The target is peptide chain release factor N(5)-glutamine methyltransferase from Bacteria candidate phyla.

Target sequence: MNNELQILFQIQEALKTSGYNDISRVAKDILEYTQNNPLPLDIIIERIKNNEPWEYIKEQGEFRNNIFKLNTNTLIPRIETEIMIDIAKQELLKSPTPYTDIIDVGTGSGCIIISLVKENENKYNFHATDISQEAINIAKENEKNILNEPVIQFSQTDLIEDIALPKGNFCMILANLPYIPTQQYLGLDKSVIDFEPRTALDGGENGITYYEKLLEQIEAKSIKGCAIFEIEPSTLELF

Starting nanobody, numbered sequentially along its chain: QVQLVESGGGLVQPGRSLRLSCAASGYTLSDYRVAWYRQAPGKQRELVASIFINGSTYYADSVKGRFTISRDNGKNTVYLQMNSLKPEDTAVYYCNVRPPNYWGQGTQVTVSS

Co-folded model of the target and the binder:
Amino acid sequence: MNNELQILFQIQEALKTSGYNDISRVAKDILEYTQNNPLPLDIIIERIKNNEPWEYIKEQGEFRNNIFKLNTNTLIPRIETEIMIDIAKQELLKSPTPYTDIIDVGTGSGCIIISLVKENENKYNFHATDISQEAINIAKENEKNILNEPVIQFSQTDLIEDIALPKGNFCMILANLPYIPTQQYLGLDKSVIDFEPRTALDGGENGITYYEKLLEQIEAKSIKGCAIFEIEPSTLELF
Amino acid sequence: QVQLVESGGGLVQPGRSLRLSCAASGYTLSDYRVAWYRQAPGKQRELVASIFINGSTYYADSVKGRFTISRDNGKNTVYLQMNSLKPEDTAVYYCNVRPPNYWGQGTQVTVSS
């Protein structure tokens, strides 16, 4: 058995012990990573056994066919969130009133807003807000790596409190805010609780605390347009 | 009808300063991201500086600390103050507004002894 097969087996055993579902695919990704990066395999295996997500070990994740830099200050992008991009693009095409501004609230790594810029050309004012400056710093790095130019207006603020908008705006607001009820958050896997930011996941007692605040801010600012939210189906009635 | 007009270019000695202006008609610059690009002969056009609606700015590493972008909303004009000019700053400088993607005609800056 050659050395590469022994290494692959070692990686697969660590992933299996740590409860990964897509062991073969992730093991091949880890093997390729060790061939191109100086992080030693034994350190990678130790971190996997400690339940650290592979995305944080390699410091990147895939979203809409782009590679985003990540760290523990940003949520790992979820594949189900990608449909928000398709919904947004359909609304931009069909709306009888032309949009002027697109706003990603709680941008994290920037995956939503950066994907929208890449797929829609520079037809709109693009905005991204986050309460975490560390998240904004990562999103700015992703903008440079994926878009090559700083085209997004980033603001560190509570939801849209301090957003600067032009006169006569018609806005599309996208939000993937923390929506997991606090009691359900406490029951999540160790890889989520120990490594991903709680402020990106815990949505308060009933899971809609941040969305209620955002809707109040939208009303107070008399913002016109459309909002696209990712929510938990069990909380739909609260809206 | 939207027009962007750059001005303030010229021939200057190394170490001197110039101020470029981008004036707009038919377009309110304070409602948009405004940027300065430059293109040297035989080179690709490159971003130099930009200013966003909220007043935040970006500078290319090659000009950081020497160039300042600013906006005068009363005159509907964006400026690029260029200090400590070097021969490698020689280029045609363009004003750009997005959205949409409007370009001015450019103004020549030449830094030479």

All structures and binding effects here are computed rather than measured, and may be mistaken.

The first edit, R98->N, replaces a CDR3 arginine that lies against target N122 and forms a salt bridge with target E149. Predicted recognition of the target is about equal to that of the starting design, which remains the reference. N98 still meets N122, but the salt bridge goes, as do the contacts of binder R33 and F52 with target P150. The arginine's ion pair apparently adds little overall.

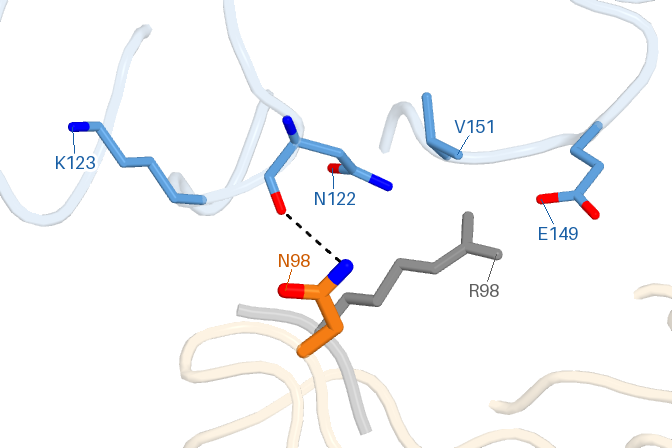
R98->N near target N122, K123, E149 and V151, with the old side chain gray, the new one orange and target residues blue. Each close-up shows one of several predicted models, with close polar atoms joined by dashes; the discussion ignores those that don't recur across predictions.

The next variant is Y32->F + F52->W + R98->K. In CDR1, Y32 grazes target N125; in CDR2, F52 covers target P150, V151, I152 and Q153; R98 pairs with E149. With these edits, binding is likely to be better, and the variant becomes the reference. W52 covers the same stretch and adds a hydrogen bond to the V151 backbone, which its indole NH can donate and phenylalanine cannot. F32 still only grazes N125, while K98 brushes target N122, N125 and E149. The new bond may help, but this variant cannot apportion credit.

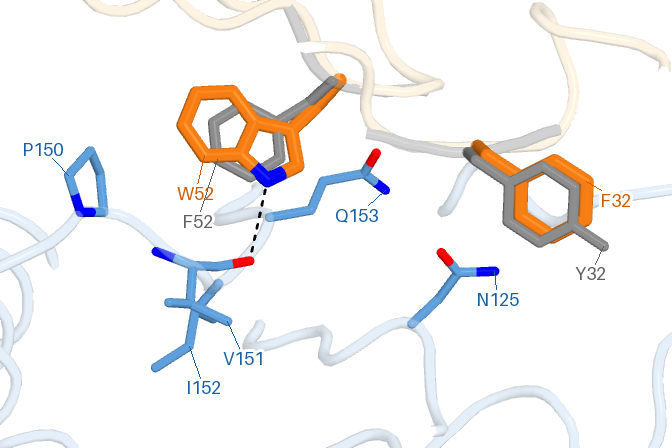
F52->W and Y32->F beside target N125 and P150 to Q153.

Consider K98->R, which reverses one of those edits and removes the lightly touching lysine. Relative to the reference, predicted affinity is lowered, so K98 stays. Arginine regains its packing on target N122 and its salt bridge with E149. Lysine is thus favored in this background, although the contacts do not explain why.

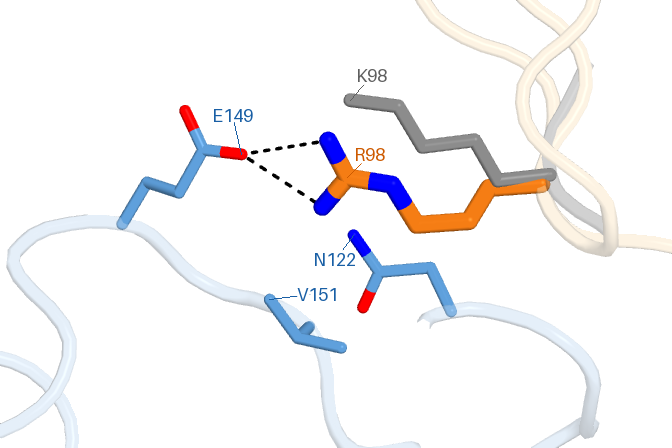
K98->R near target N122, E149 and V151.

W52->N replaces the ring that spans target P150 to Q153 and bonds to the V151 backbone. In this variant, predicted recognition is far poorer than in the reference. No reliable binding pose emerges. Asparagine can donate a hydrogen bond too, but probably lacks the broad nonpolar face this stretch needs.

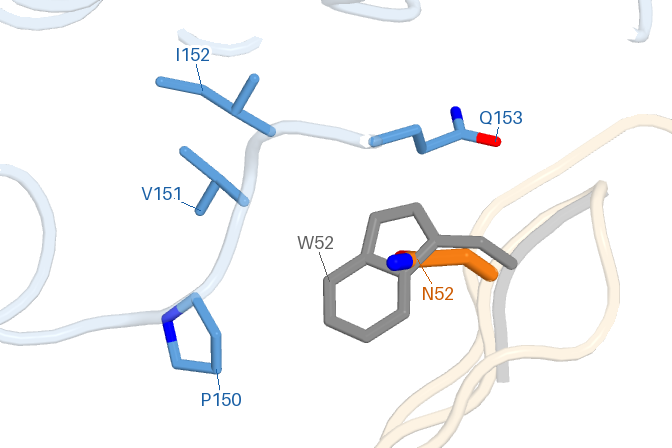
W52->N beside target P150 to Q153.

F32->Y + W52->F + N54->D alters the light touch on target N125, the tryptophan over P150 to Q153, and a CDR2 asparagine. That residue, N54, rests on target Q153 and hydrogen-bonds to Q153, S155 and the F154 backbone. If these edits are made, binding is likely to be much poorer. Y32 still grazes N125, and binder K98 settles against target N122, but F52 loses P150 and the V151 bond. D54 keeps only its Q153 contacts, plausibly because a carboxylate cannot donate hydrogen bonds as an amide does. Either CDR2 edit, or both, could be responsible.

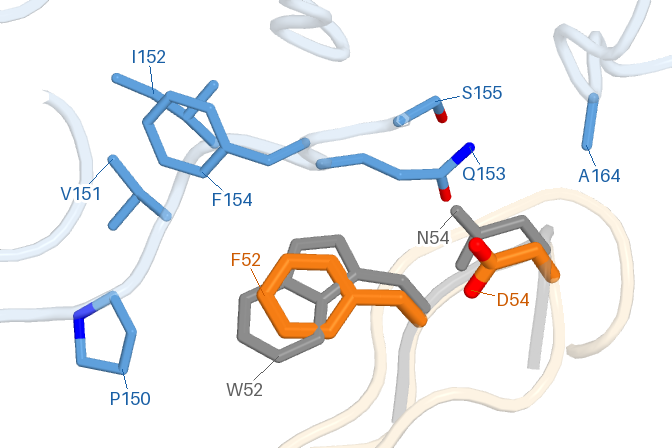
W52->F and N54->D near target P150 to S155 and A164.

Take Y58->N, at a CDR2 tyrosine lying against target P150. Computed affinity falls below that of the reference. N58 still reaches P150, but aromatic rings stack well on proline, and a small amide is probably a weaker partner.

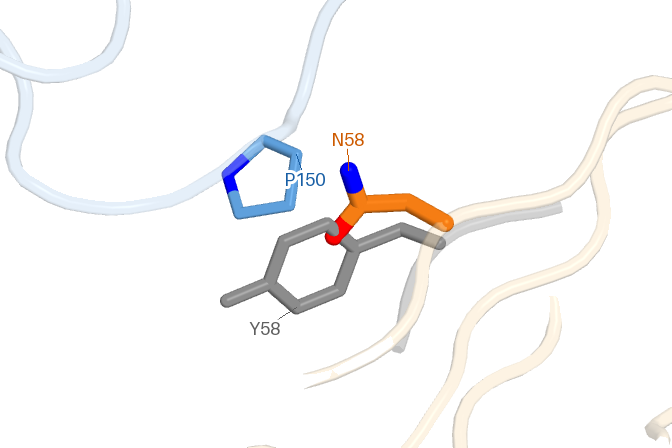
Y58->N beside target P150.

N54->I + Y58->T + P100->R changes the asparagine bonded to target Q153, F154 and S155, the tyrosine on P150, and a CDR3 proline that skims target N122. Modelled recognition of the target is far poorer than in the reference, and the binder cannot be placed with confidence. Isoleucine has no side-chain hydrogen bonds to offer, threonine has no ring, and arginine may reshape CDR3, but their effects cannot be separated.

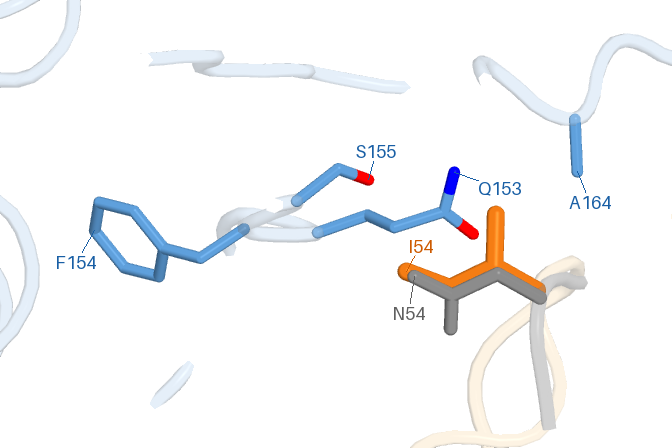
N54->I, laid onto the reference pose, near target Q153, F154, S155 and A164.

In F32->Y + W52->N + I53->V, the first two edits affect the residues facing target N125 and P150 to Q153. The third shortens CDR2's I53, which leans on target A164 and bonds through its backbone to Q153. With this set, binding is likely to be much weaker. The pose is uncertain, as with W52->N alone, so the variant says little about the two milder edits.

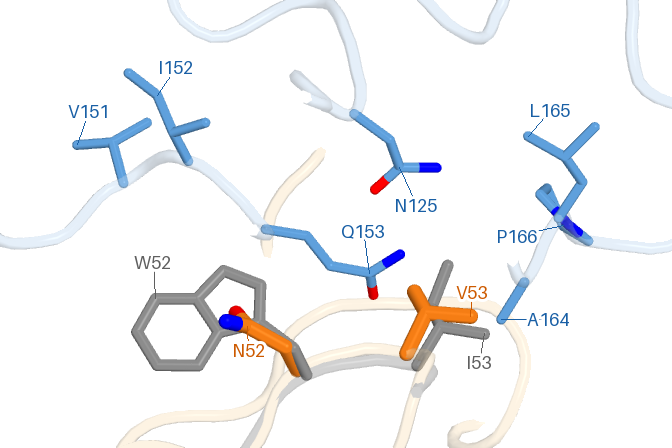
W52->N and I53->V, laid onto the reference pose, near target N125, V151 to Q153 and A164 to P166.

Consider P99->G, at the CDR3 proline nestled against target K123, Y124 and N125. Predicted affinity drops far below that of the reference, with no dependable pose. Glycine removes both a packing surface and a restraint on the backbone, so the proline probably serves as a contact, a brace for the loop, or both.

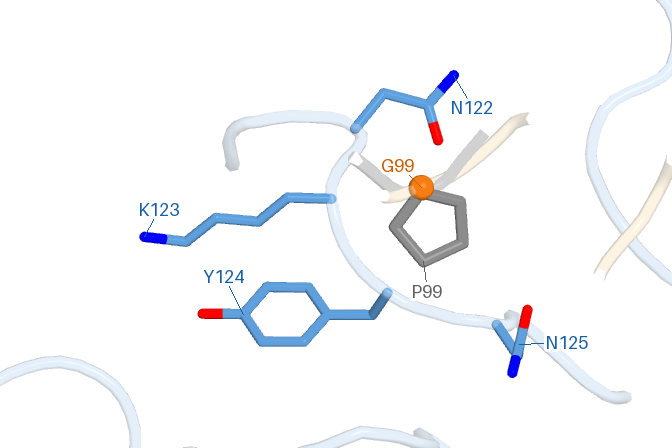
P99->G beside target N122 to N125.

I53->T + N54->D + Y58->D edits the CDR2 residues that meet target A164, Q153 to S155, and P150, respectively. In this variant, recognition is predicted to be far poorer than in the reference. The model settles on no convincing complex. Two packing side chains become more polar and two negative charges arrive on the face that meets target E149 and its neighbors; any of these changes could contribute.

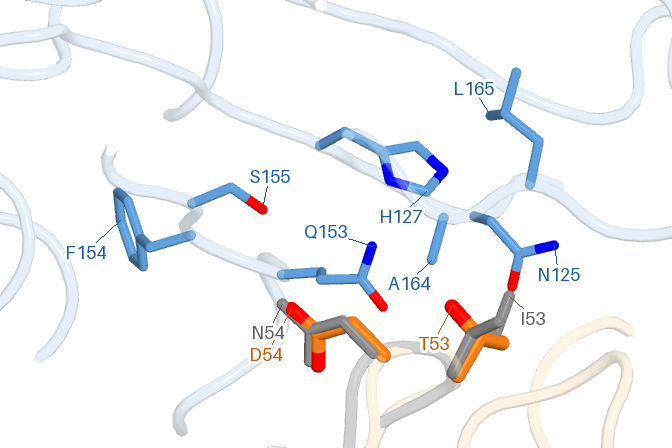
N54->D and I53->T, laid onto the reference pose, near target Q153 to S155, A164 and L165.

R33->L + W52->L + K98->R replaces the large ring over target P150 to Q153, the lightly touching lysine, and CDR1's R33, which forms a salt bridge with target E149 and bonds to the P150 backbone. If these edits are made, binding is expected to be much poorer. No pose is trustworthy. K98->R is already unfavorable alone, and the leucines probably add to the cost, since neither side chain can make its predecessor's polar bonds.

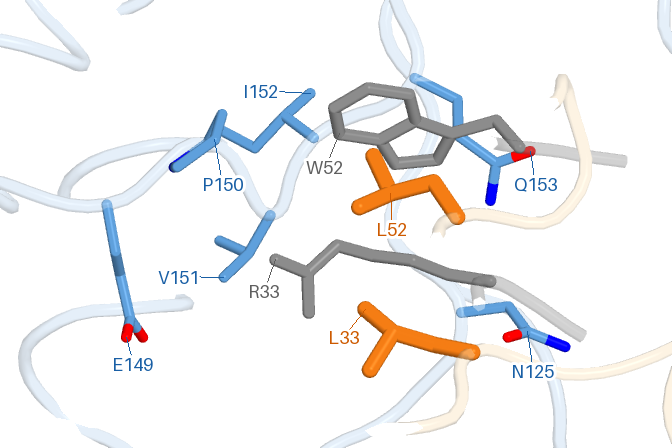
W52->L and R33->L near target N125 and E149 to Q153.

Take W52->Y + I53->A + P99->Q, at the residues resting on target P150 to Q153, A164, and K123 to N125, respectively. Relative to the reference, computed affinity is sharply lowered, and the binder's placement is unresolved. Tyrosine keeps an aromatic ring, but alanine has little reach and glutamine lacks proline's rigidity. Tyrosine therefore cannot be judged on its own.

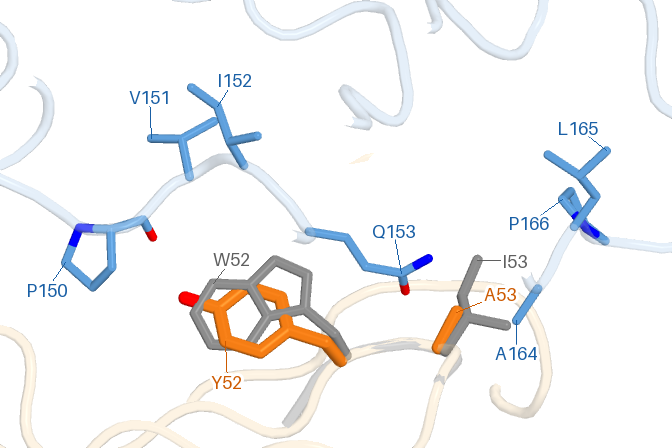
W52->Y and I53->A, laid onto the reference pose, near target P150 to Q153 and A164 to P166.

D31->L + R33->F + P99->V changes a CDR1 aspartate lying on target P166, the arginine bonded to E149 and P150, and the proline against K123 to N125. Predicted recognition is far poorer than in the reference, again without a credible pose. Greasier side chains probably cannot replace the arginine's charge pairing or the proline's shape, though no single edit can be blamed.

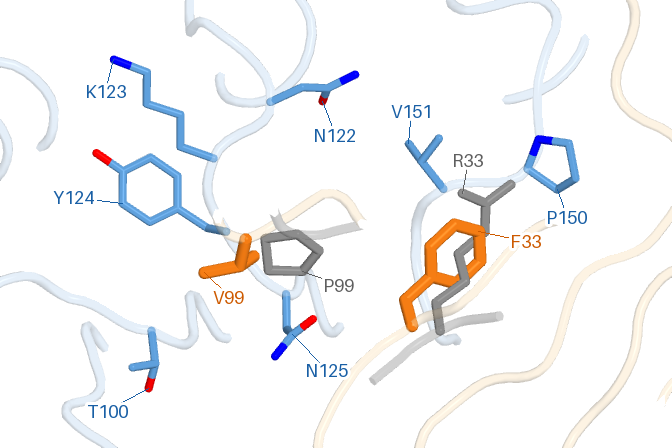
P99->V and R33->F near target N122 to N125, P150 and V151.

Y58->L puts an aliphatic side chain in place of the ring on target P150. With this edit, binding is likely to be poorer. L58 still contacts P150, as asparagine did. Since both a polar and a nonpolar replacement fall short, the flat aromatic face seems to matter more than hydrophobicity alone.

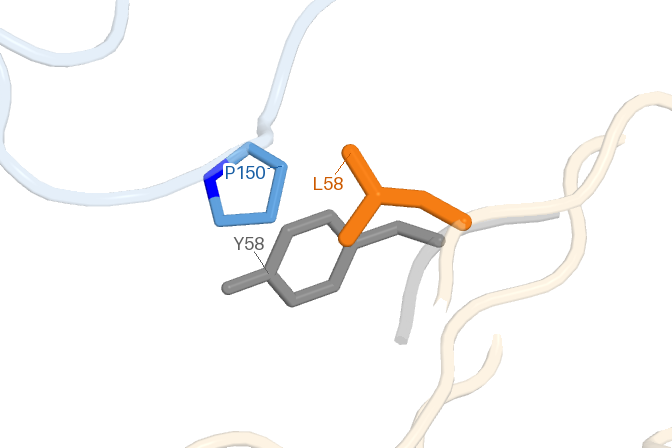
Y58->L beside target P150.

Consider S50->V, at a CDR2 serine with no consistent target contact. Relative to the reference, predicted affinity is raised, and the edit is kept. V50 just reaches target P150, and binder R33 now packs against target V151. Valine may fill space beside the proline and steady its neighbors, making the benefit partly indirect.

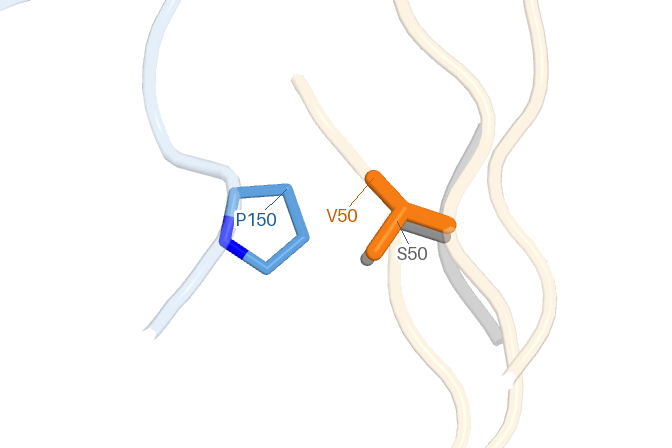
S50->V beside target P150.

The best design carries Y32->F + S50->V + F52->W + R98->K. It is predicted to bind far better than the starting nanobody, with moderate confidence in the modelled interface.

Final sequence: QVQLVESGGGLVQPGRSLRLSCAASGYTLSDFRVAWYRQAPGKQRELVAVIWINGSTYYADSVKGRFTISRDNGKNTVYLQMNSLKPEDTAVYYCNVKPPNYWGQGTQVTVSS

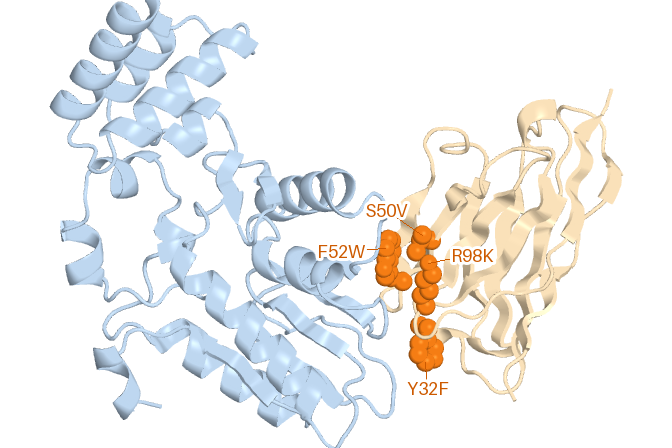
The whole final complex, with the target pale blue, the binder pale orange and side chains that differ from the start as orange spheres.

The predictions favor a binder that covers target E149 to S155 with broad rings and well-placed hydrogen bonds. Around target P150, they favor tryptophan at binder position 52, an aromatic tyrosine at 58 and a small nonpolar valine at 50, alongside framework L47. Binder I53 and N54 hold target Q153 through their backbones, while the isoleucine reaches A164 and the asparagine's amide suits F154 and S155.

In the final model, target E149 forms salt bridges with binder R33 and K98 and a hydrogen bond with framework Y37, and lysine is preferred to arginine at 98. At the flanks, binder P99 fits against target K123 to N125, and binder D31 meets target P166 and the K167 backbone.

The predictions argue against a small polar residue at 52, losing the ring at 58 and giving 99 the flexibility of glycine. Adding acidic residues to CDR2 or making 33 nonpolar also looks unfavorable, although that evidence comes only from combined edits.